# An antibody Fv against a Rap1a immunity protein domain-containing protein from Betaproteobacteria

Target sequence: MPHIHRSHFTWNLLRAAAAALALGLACNAASAMTLREMRALEKSDKKQGENYINYFLVGAMEGALEAHNQAVRNGAKPSICLNGRRLEPHMARSLFDTELKRNVGVYEADMSVQLVIANALTTVYAC

Starting Fv, numbered sequentially along each chain: VH: QVQLQESGPGLVKPSQTLSLTCTVSAYSITGGLFWNWIRQHPGKGLEWIGYIDSRGSTNYNPSLKSRVTISRDTSKNQFSLKLSSVTAADTAVYYCAREGIQGFFDSWGQGTTLTVSS VL: DIQMTQSPSSLSASVGDRVTITCRASQNIRNWLAWYQQKPGKVPKPLIYSADSLQSGVPSRFSGSGSGTDFTLTISSLQPEDVATYFCHQDYSGDETFGAGTKLELK

Folding the sequences together gives this model.
């Protein structure tokens, strides 16, 4: 019985699992701007902070819509229905601000900006 | 139900350093966004002094910045104000307050009166 | 820093009157404006956040409006318990500021 093959496979699988876990944890930790980080940046950079956050919100809005459209193409039930309308870039900030204003006490500082925008889209453009 | 309570001396002599502490109950100071000091001169309006955020970064009113230090002790769930070189113009009621995501002071302490008198 | 100009500095009104208090910011602050009520001998209390959103437990006769630089607090029908000083506050910048306050008294 080749015990050598069993121990070599186990060691390689452990190393691969550890690498996959480390990569997964690193990706998750790097993927989201929190509400705390957004507010701190806005308040600390008077010249650029508002513009940076506004552009980030546009990207988050467009990314959420693209991710939703991809999921629908792959068989998910639609949850955002624009009914032929286009989202204009300037709407991103208004959607975000309205969602926070309507939901005092729902969003915590460590929650992502993306979560707020995604929820705003499904609320305002509900199917 | 977060509760904030200021403590410190009621009387300070000119040129000394004012030191106040805010004790926070029923909420961790690492959980909120901004922890503020605000003061109100006798018969006057409110003046923002500064904040320390949940990560320890500070920002101060530019007119007071050279004399202000705000710090925190997370193990005691407290944050503190030091104001150096006080004069009679620093006589006021001093409040601590929590500022949340919506950008308003949602919880205030009761206030503590500080008198600067020779 | 951002200056907040409140007017009037004081006013007297009768029970049932519509009361309007204004606040002007020295630069665009979008909707990062709050209103506070301070009754005599009491700590300030939030009324309005985000320019027009009513804080929980605040009577519906209070309302806020405006964006950018010009903001208004309105009391639709003044009650005796509304005697207080009212402050606006901006949190658009990290250098936060208050208006000088408006003292509201009964005639």
């Amino acid at each position: 019985m080749p015990h050598i093959h069993r121990s070599h496979f186990t060691w390689n699988l452990l190393r691969a699992a550890a690498a996959a876990l480390a990569l997964g944890l690193a990706c998750n930790a790097a993927s989201a701007m929190t509400l705390r980080e957004m507010r701190a940046l806005e308040k600390s950079d008077k010249k650029q902070g508002e513009n940076y956050i506004n552009y980030f919100l546009v990207g988050a809005m467009e990314g959420a819509l693209e991710a939703h459209n991809q999921a629908v193409r792959n068989g998910a039930k639609p949850s955002i229905c624009l009914n032929g309308r286009r989202l204009e870039p300037h709407m991103a900030r208004s959607l975000f601000d309205t969602e926070l204003k309507r939901n005092v006490g729902v969003y915590e500082a460590d929650m992502s900006v993306q979560l707020v925008i995604a929820n705003a889209l499904t609320t305002v453009y509900a199917c | 139900q977060v509760q904030l309570q200021e403590s410190g001396p009621g009387l300070v002599k000119p040129s000394q350093t004012l030191s106040l502490t805010c004790t926070v109950s029923a909420y961790s100071i690492t959980g909120g966004l901004f922890w503020n000091w605000i003061r109100q001169h006798p018969g006057k309006g409110l003046e923002w002094i500064g904040y320390i955020d949940s990560r320890g970064s500070t920002n101060y009113n530019p007119s007071l910045k050279s004399r202000v230090t705000i710090s925190r002790d997370t193990s005691k769930n407290q944050f503190s104000l030091k104001l150096s070189s006080v004069t009679a113009a620093d006589t006021a009621v001093y409040y601590c307050a929590r500022e949340g995501i919506q950008g308003f002071f949602d919880s205030w302490g009761q206030g503590t009166t500080l008198t600067v008198s020779s | 820093d951002i200056q907040m100009t409140q007017s009037p500095s004081s006013l007297s009104a009768s029970v049932g009157d519509r009361v309007t208090i204004t606040c002007r910011a020295s630069q665009n602050i979008r909707n990062w404006l709050a209103w506070y009520q301070q009754k005599p001998g009491k700590v300030p209390k939030p009324l309005i956040y985000s320019a027009d959103s009513l804080q929980s437990g605040v009577p519906s006769r209070f309302s806020g409006s405006g964006s950018g630089t010009d903001f208004t607090l309105t009391i639709s029908s003044l009650q005796p318990e509304d005697v207080a000083t009212y402050f606006c506050h901006q949190d658009y910048s990290g250098d936060e500021t208050f208006g000088a306050g408006t003292k509201l008294e009964l005639k």

Nothing was measured in the lab: the structures are computer models, and every effect was judged from those predictions.

## The light-chain loops

VL S53→M/D91→Y was favored by the calculation and became the baseline. In CDR-L2, methionine lay against target K101, as serine had. In CDR-L3, aspartate had formed salt bridges with target R39 and K43 and a backbone hydrogen bond to R39, whereas tyrosine made no lasting contact. Meanwhile, VH G31 and I101 gained backbone hydrogen bonds to target R36 and R39, respectively. Those salt bridges were apparently dispensable, though neither substitution could be credited alone.

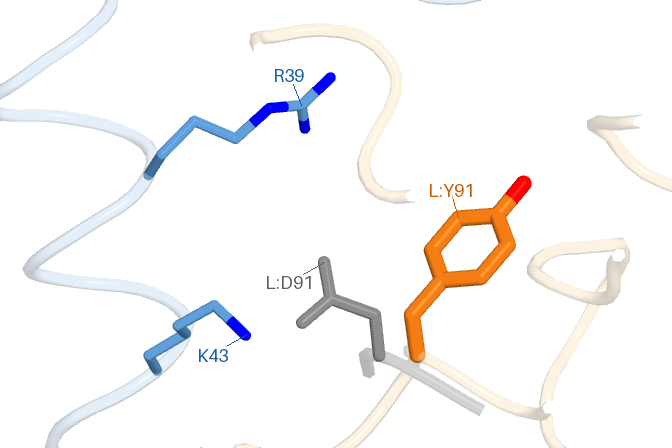
VL D91→Y near target R39 and K43, with the old side chain gray, the new one orange and target residues blue. These views use one predicted model apiece and draw its polar contacts as dashes; the discussion ignores those that don't recur across predictions.

VL Y92→K left predicted binding about the same and was not kept. This CDR-L3 position traded a hydrogen bond to target E50 for a salt bridge with it. Exposed charges are well solvated by water, which may explain why pairing them brought no clear gain.

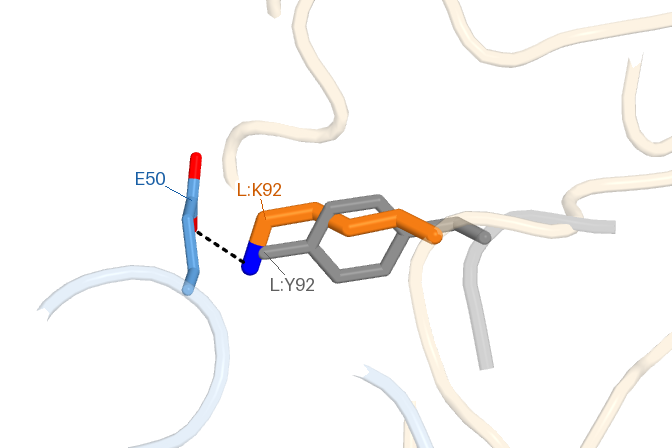
VL Y92→K beside target E50.

VL W32→Y was predicted to strengthen binding and was carried forward. Tryptophan in CDR-L1 had only grazed target R39, E42 and R93. Tyrosine hydrogen-bonded to all three and rested against E42. Its hydroxyl can both donate and accept hydrogen bonds, which probably suited this patch of mixed charge.

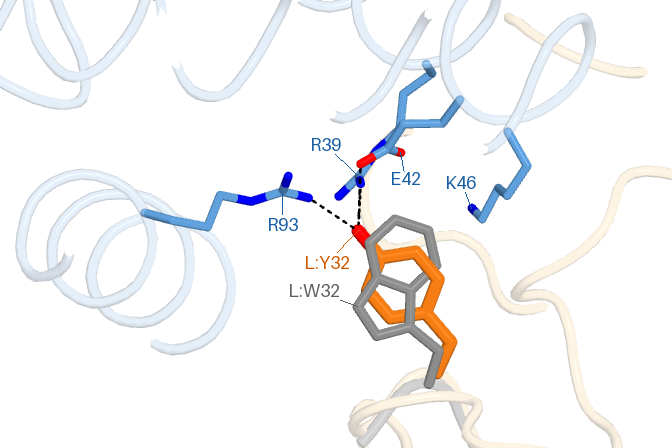
VL W32→Y with target R39, E42, K46 and R93.

## CDR-H1, CDR-H2 and their light-chain partners

The calculation strongly disfavored VH F34→R/VL D52→Y. The complex could not be placed reliably, so the new contacts were unknown. In the baseline, VH F34 had lain against target R39 and K43, and VL D52 had formed a salt bridge with target K101. Adding a positive charge beside two basic residues could have hurt, as could losing that bridge.

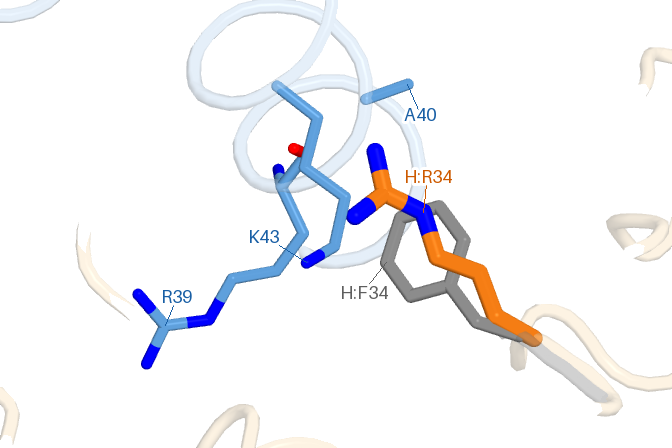
VH F34→R, overlaid on the baseline pose, with target R39, A40 and K43.

VH G31→S/L33→Y/VL R30→K was predicted to weaken binding greatly. Again, no dependable pose emerged. Previously, the backbone of VH G31 had hydrogen-bonded to target R36, VH L33 had fitted against target R36, R39 and A109, and VL R30 had paired with target E50 and D97. Tyrosine may have been too bulky for the leucine's site, but the three effects could not be separated.

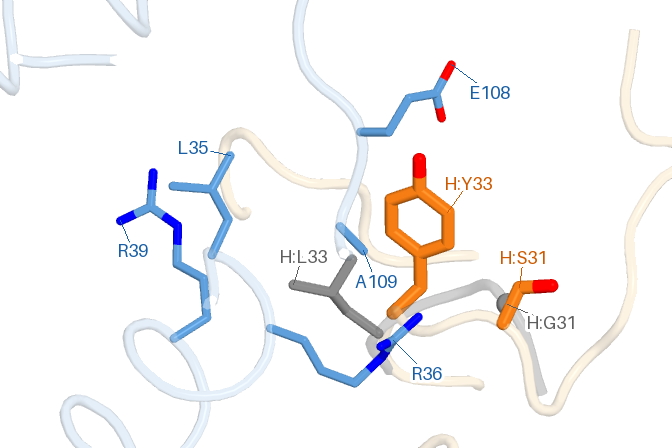
VH L33→Y and G31→S, overlaid on the baseline pose, with target L35, R36, R39, E108 and A109.

With VH R55→Q, the prediction hardly moved, and the baseline stood. Arginine in CDR-H2 had brushed target A40, and glutamine brushed target R36. Such marginal contacts suggested that the position contributed little in this pose.

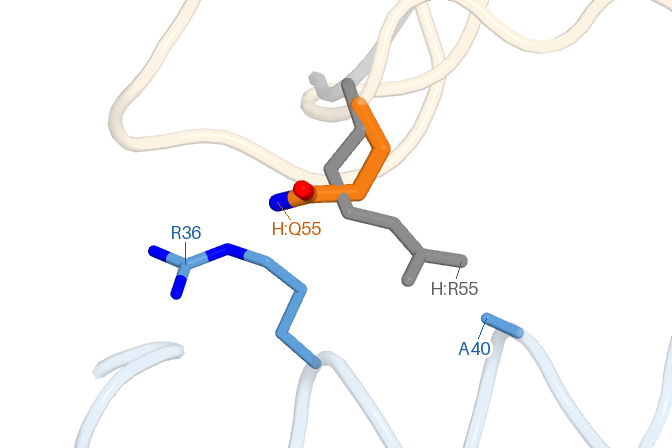
VH R55→Q near target R36 and A40.

VH L33→I/F34→S/VL Y49→I was heavily disfavored by the calculation. VH I33 still met target R36 and R39 but missed A109, and VH S34 only skimmed target K43. The framework residue VL Y49 had hydrogen-bonded to the backbone of target K101 and covered K101 and V104, while isoleucine scarcely reached V104. VH G31 and G32 also lost their backbone bonds to target R36. New contacts, including a salt bridge from VH R55 to target E37, apparently could not make up for these losses.

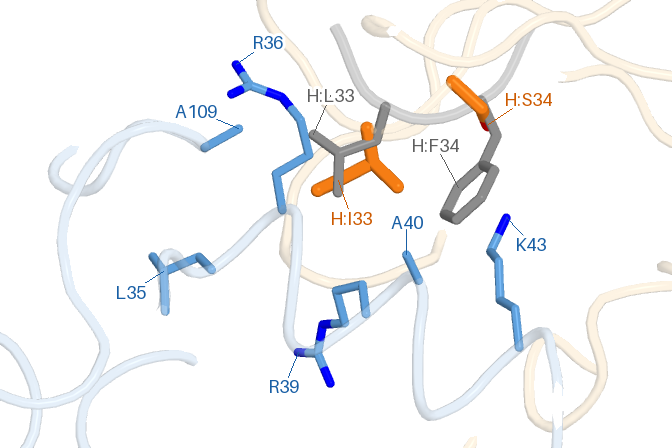
VH L33→I and F34→S with target L35, R36, R39, A40, K43 and A109.

## Around target K43 and K101

VH Y51→M/VL S93→Y/G94→A was predicted to weaken binding and was dropped. Methionine in CDR-H2 stayed against target K43, as tyrosine had. In CDR-L3, light touches on K43 gave way to fuller contacts, VL Y93 with target K46 and VL A94 with K43. The added packing left the decline unexplained.

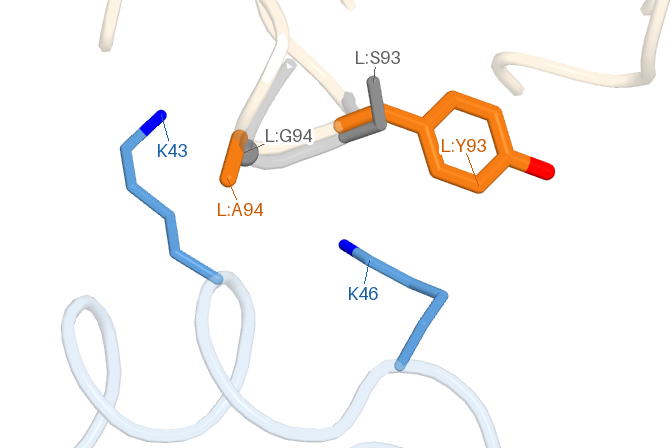
VL S93→Y and G94→A with target K43 and K46.

For VL Y32→G/Y49→S/S50→R, the calculation predicted much weaker binding. Glycine and serine held none of the contacts of the two tyrosines. VL S50 had sat against target K101, whereas arginine came close to target R39, a like charge. VH I101 and Q102 also lost their packing on target L100 and V104, respectively. Removing two rings and adding repulsion plausibly loosened this whole side of the interface.

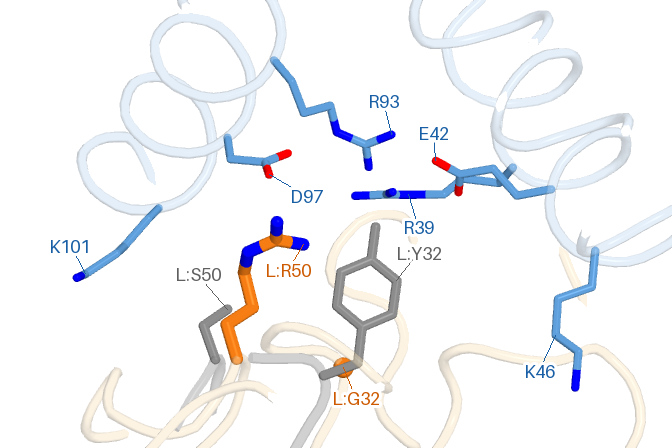
VL Y32→G and S50→R with target R39, E42, K46, R93, D97 and K101.

On its own, VL Y49→L was disfavored by the calculation. Leucine kept the contact with target V104 but lost both the packing on target K101 and the hydrogen bond to its backbone. VH I101 also shifted from target L100 and E108 toward Y107. A hydrophobic side chain alone seemed insufficient here, pointing to a role for tyrosine's reach and hydroxyl.

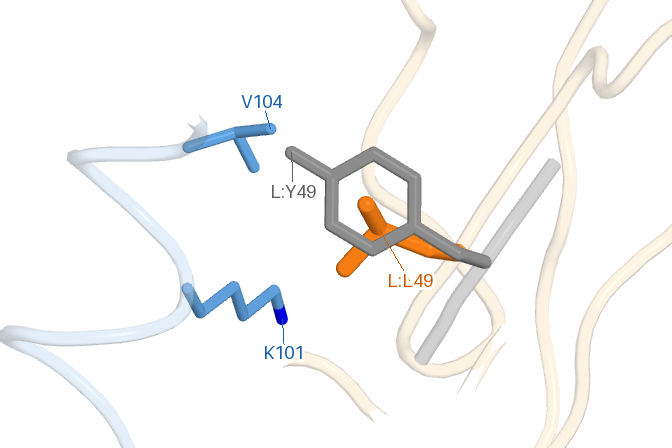
VL Y49→L with target K101 and V104.

## CDR-H1, CDR-H3 and the flanking light chain

Predicted binding weakened sharply with VH L33→N/VL R30→W. The model found no trustworthy arrangement for the complex. Asparagine offered less nonpolar surface than leucine for target R36, R39 and A109, and tryptophan could not reproduce the arginine's salt bridges with target E50 and D97. Either loss could have been responsible.

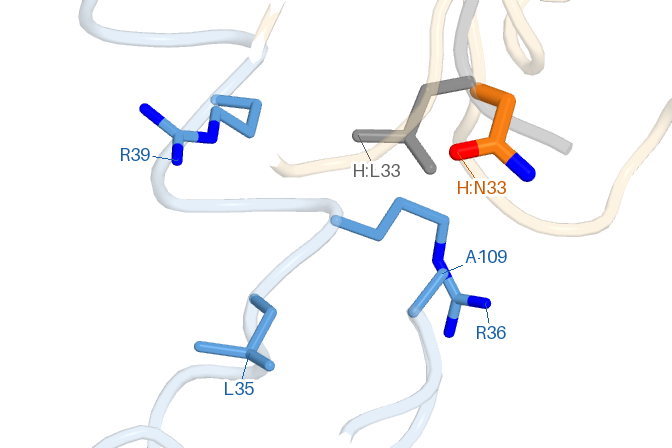
VH L33→N with target L35, R36, R39 and A109.

VH Y51→D/Q102→V/VL Y49→I was strongly disfavored by the calculation. VH D51 replaced packing on target K43 with a salt bridge. In CDR-H3, glutamine had bonded to the backbone of target L100 and leaned on V104, while valine made a backbone hydrogen bond to target R39 instead. VL I49 again scarcely reached V104, and VL Y32 lost its bonds to target R39 and E42. Giving up both bonds to the backbone of target L100 and K101 probably contributed.

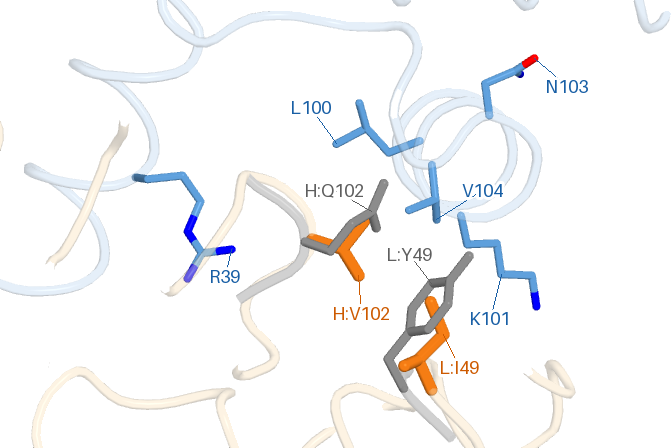
VH Q102→V and VL Y49→I with target R39, L100, K101, N103 and V104.

## The light-chain loops and the heavy-chain edge

VH G31→K/VL Y91→S/Y92→K was favored by the calculation and became the new baseline. VL Y91 had only grazed target K43, but serine made backbone hydrogen bonds to target R39 and K43. VL K92 exchanged packing on target K46 and a hydrogen bond to E50 for salt bridges with D45 and E50. VH K31 lost glycine's bond to target R36 and made only glancing contacts, while VL Y32 now packed on target R39 instead of bonding to it. The smaller serine may have let CDR-L3 settle closer. However, it was never isolated, and the lysine at VL 92 had been neutral alone in an earlier baseline.

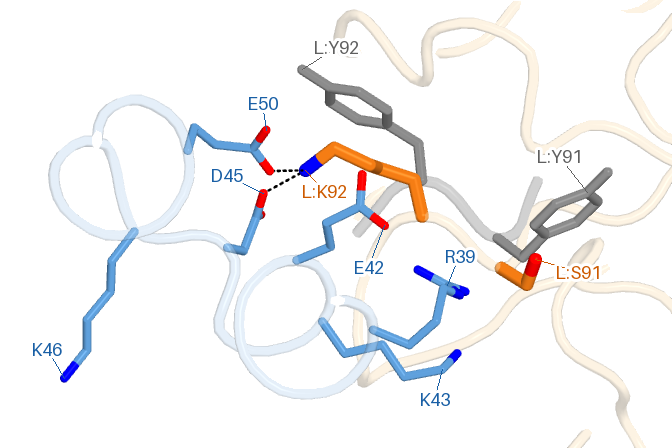
VL Y92→K and Y91→S with target R39, E42, K43, D45, K46 and E50.

VH F34→M/VL Y32→D/E96→D was predicted to weaken binding considerably. VH M34 retained target K43 but not R39, and VL D96 preserved the salt bridge to K43. VL D32 lost the tyrosine's packing on target R39 and E42 and its hydrogen bond to E42. Target R39 was thus stripped of two aromatic neighbors, and the aspartate may also have been repelled by E42.

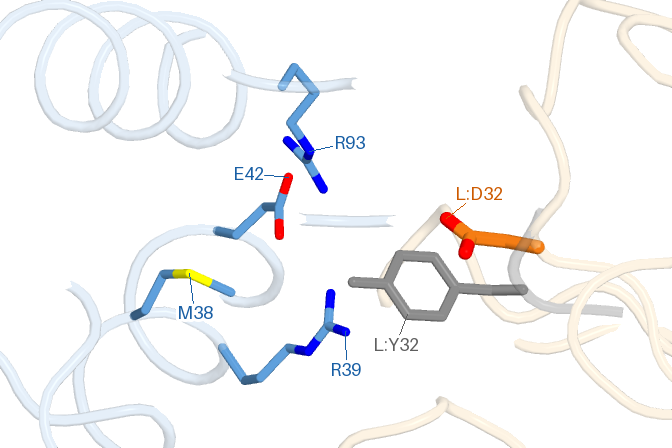
VL Y32→D with target M38, R39, E42 and R93.

The calculation disfavored VH G103→S/VL R30→K/Y49→D by a wide margin. Serine in CDR-H3 added only a faint touch on target R39. VL R30, by then bridging target E42 and D97 and lying against R93, gave way to a lysine that paired only with E50. VL D49 made no stable contact despite the nearby target K101, and VH Q102 lost target V104. The result fitted the earlier losses of VL Y49, though the other substitutions may have added to it.

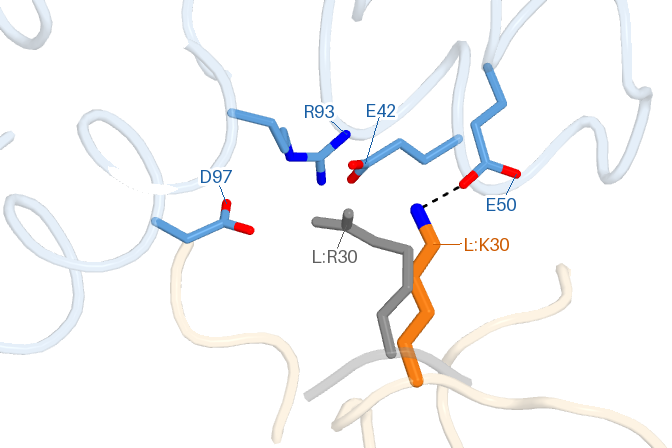
VL R30→K with target E42, E50, R93 and D97.

## What the predictions favor on this target

The best design carried VH G31→K and VL W32→Y/S53→M/D91→S/Y92→K. It had a confidently modelled interface and was predicted to bind far more strongly than the starting Fv.

Final sequence: VH: QVQLQESGPGLVKPSQTLSLTCTVSAYSITKGLFWNWIRQHPGKGLEWIGYIDSRGSTNYNPSLKSRVTISRDTSKNQFSLKLSSVTAADTAVYYCAREGIQGFFDSWGQGTTLTVSS VL: DIQMTQSPSSLSASVGDRVTITCRASQNIRNYLAWYQQKPGKVPKPLIYSADMLQSGVPSRFSGSGSGTDFTLTISSLQPEDVATYFCHQSKSGDETFGAGTKLELK

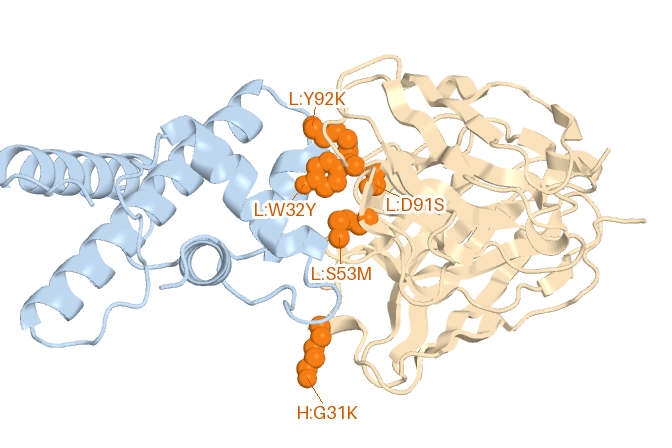
The final complex, with the target pale blue, the binder pale orange and side chains that differ from the start shown as orange spheres.

The predictions favored tyrosine at VL 32, against target R39 and E42, and at VL 49, against target K101 and V104. Both preferences were supported by single substitutions.

The remaining evidence came from combined substitutions and the modelled contacts. It favored leucine at VH 33 and aromatic rings at VH 34 and 51, against the long side chains of target R36, R39 and K43. Hydrophobic VH I101 met target L35, L100, Y107 and E108, and the amide-bearing VH Q102 bonded to the backbone of L100. Charge pairs surrounded these contacts: VH E99 and VL E96 with target K43, VL D52 with target K101, and VL R30 with target E42 and D97. Small VL S91 and basic VL K92 suited the stretch from target R39 to E50 as part of a favored combination.

The calculations argued against replacing the contacting rings with small, aliphatic or charged side chains, and against adding positive charge near target R39. A new salt bridge or extra packing did not by itself ensure stronger predicted binding.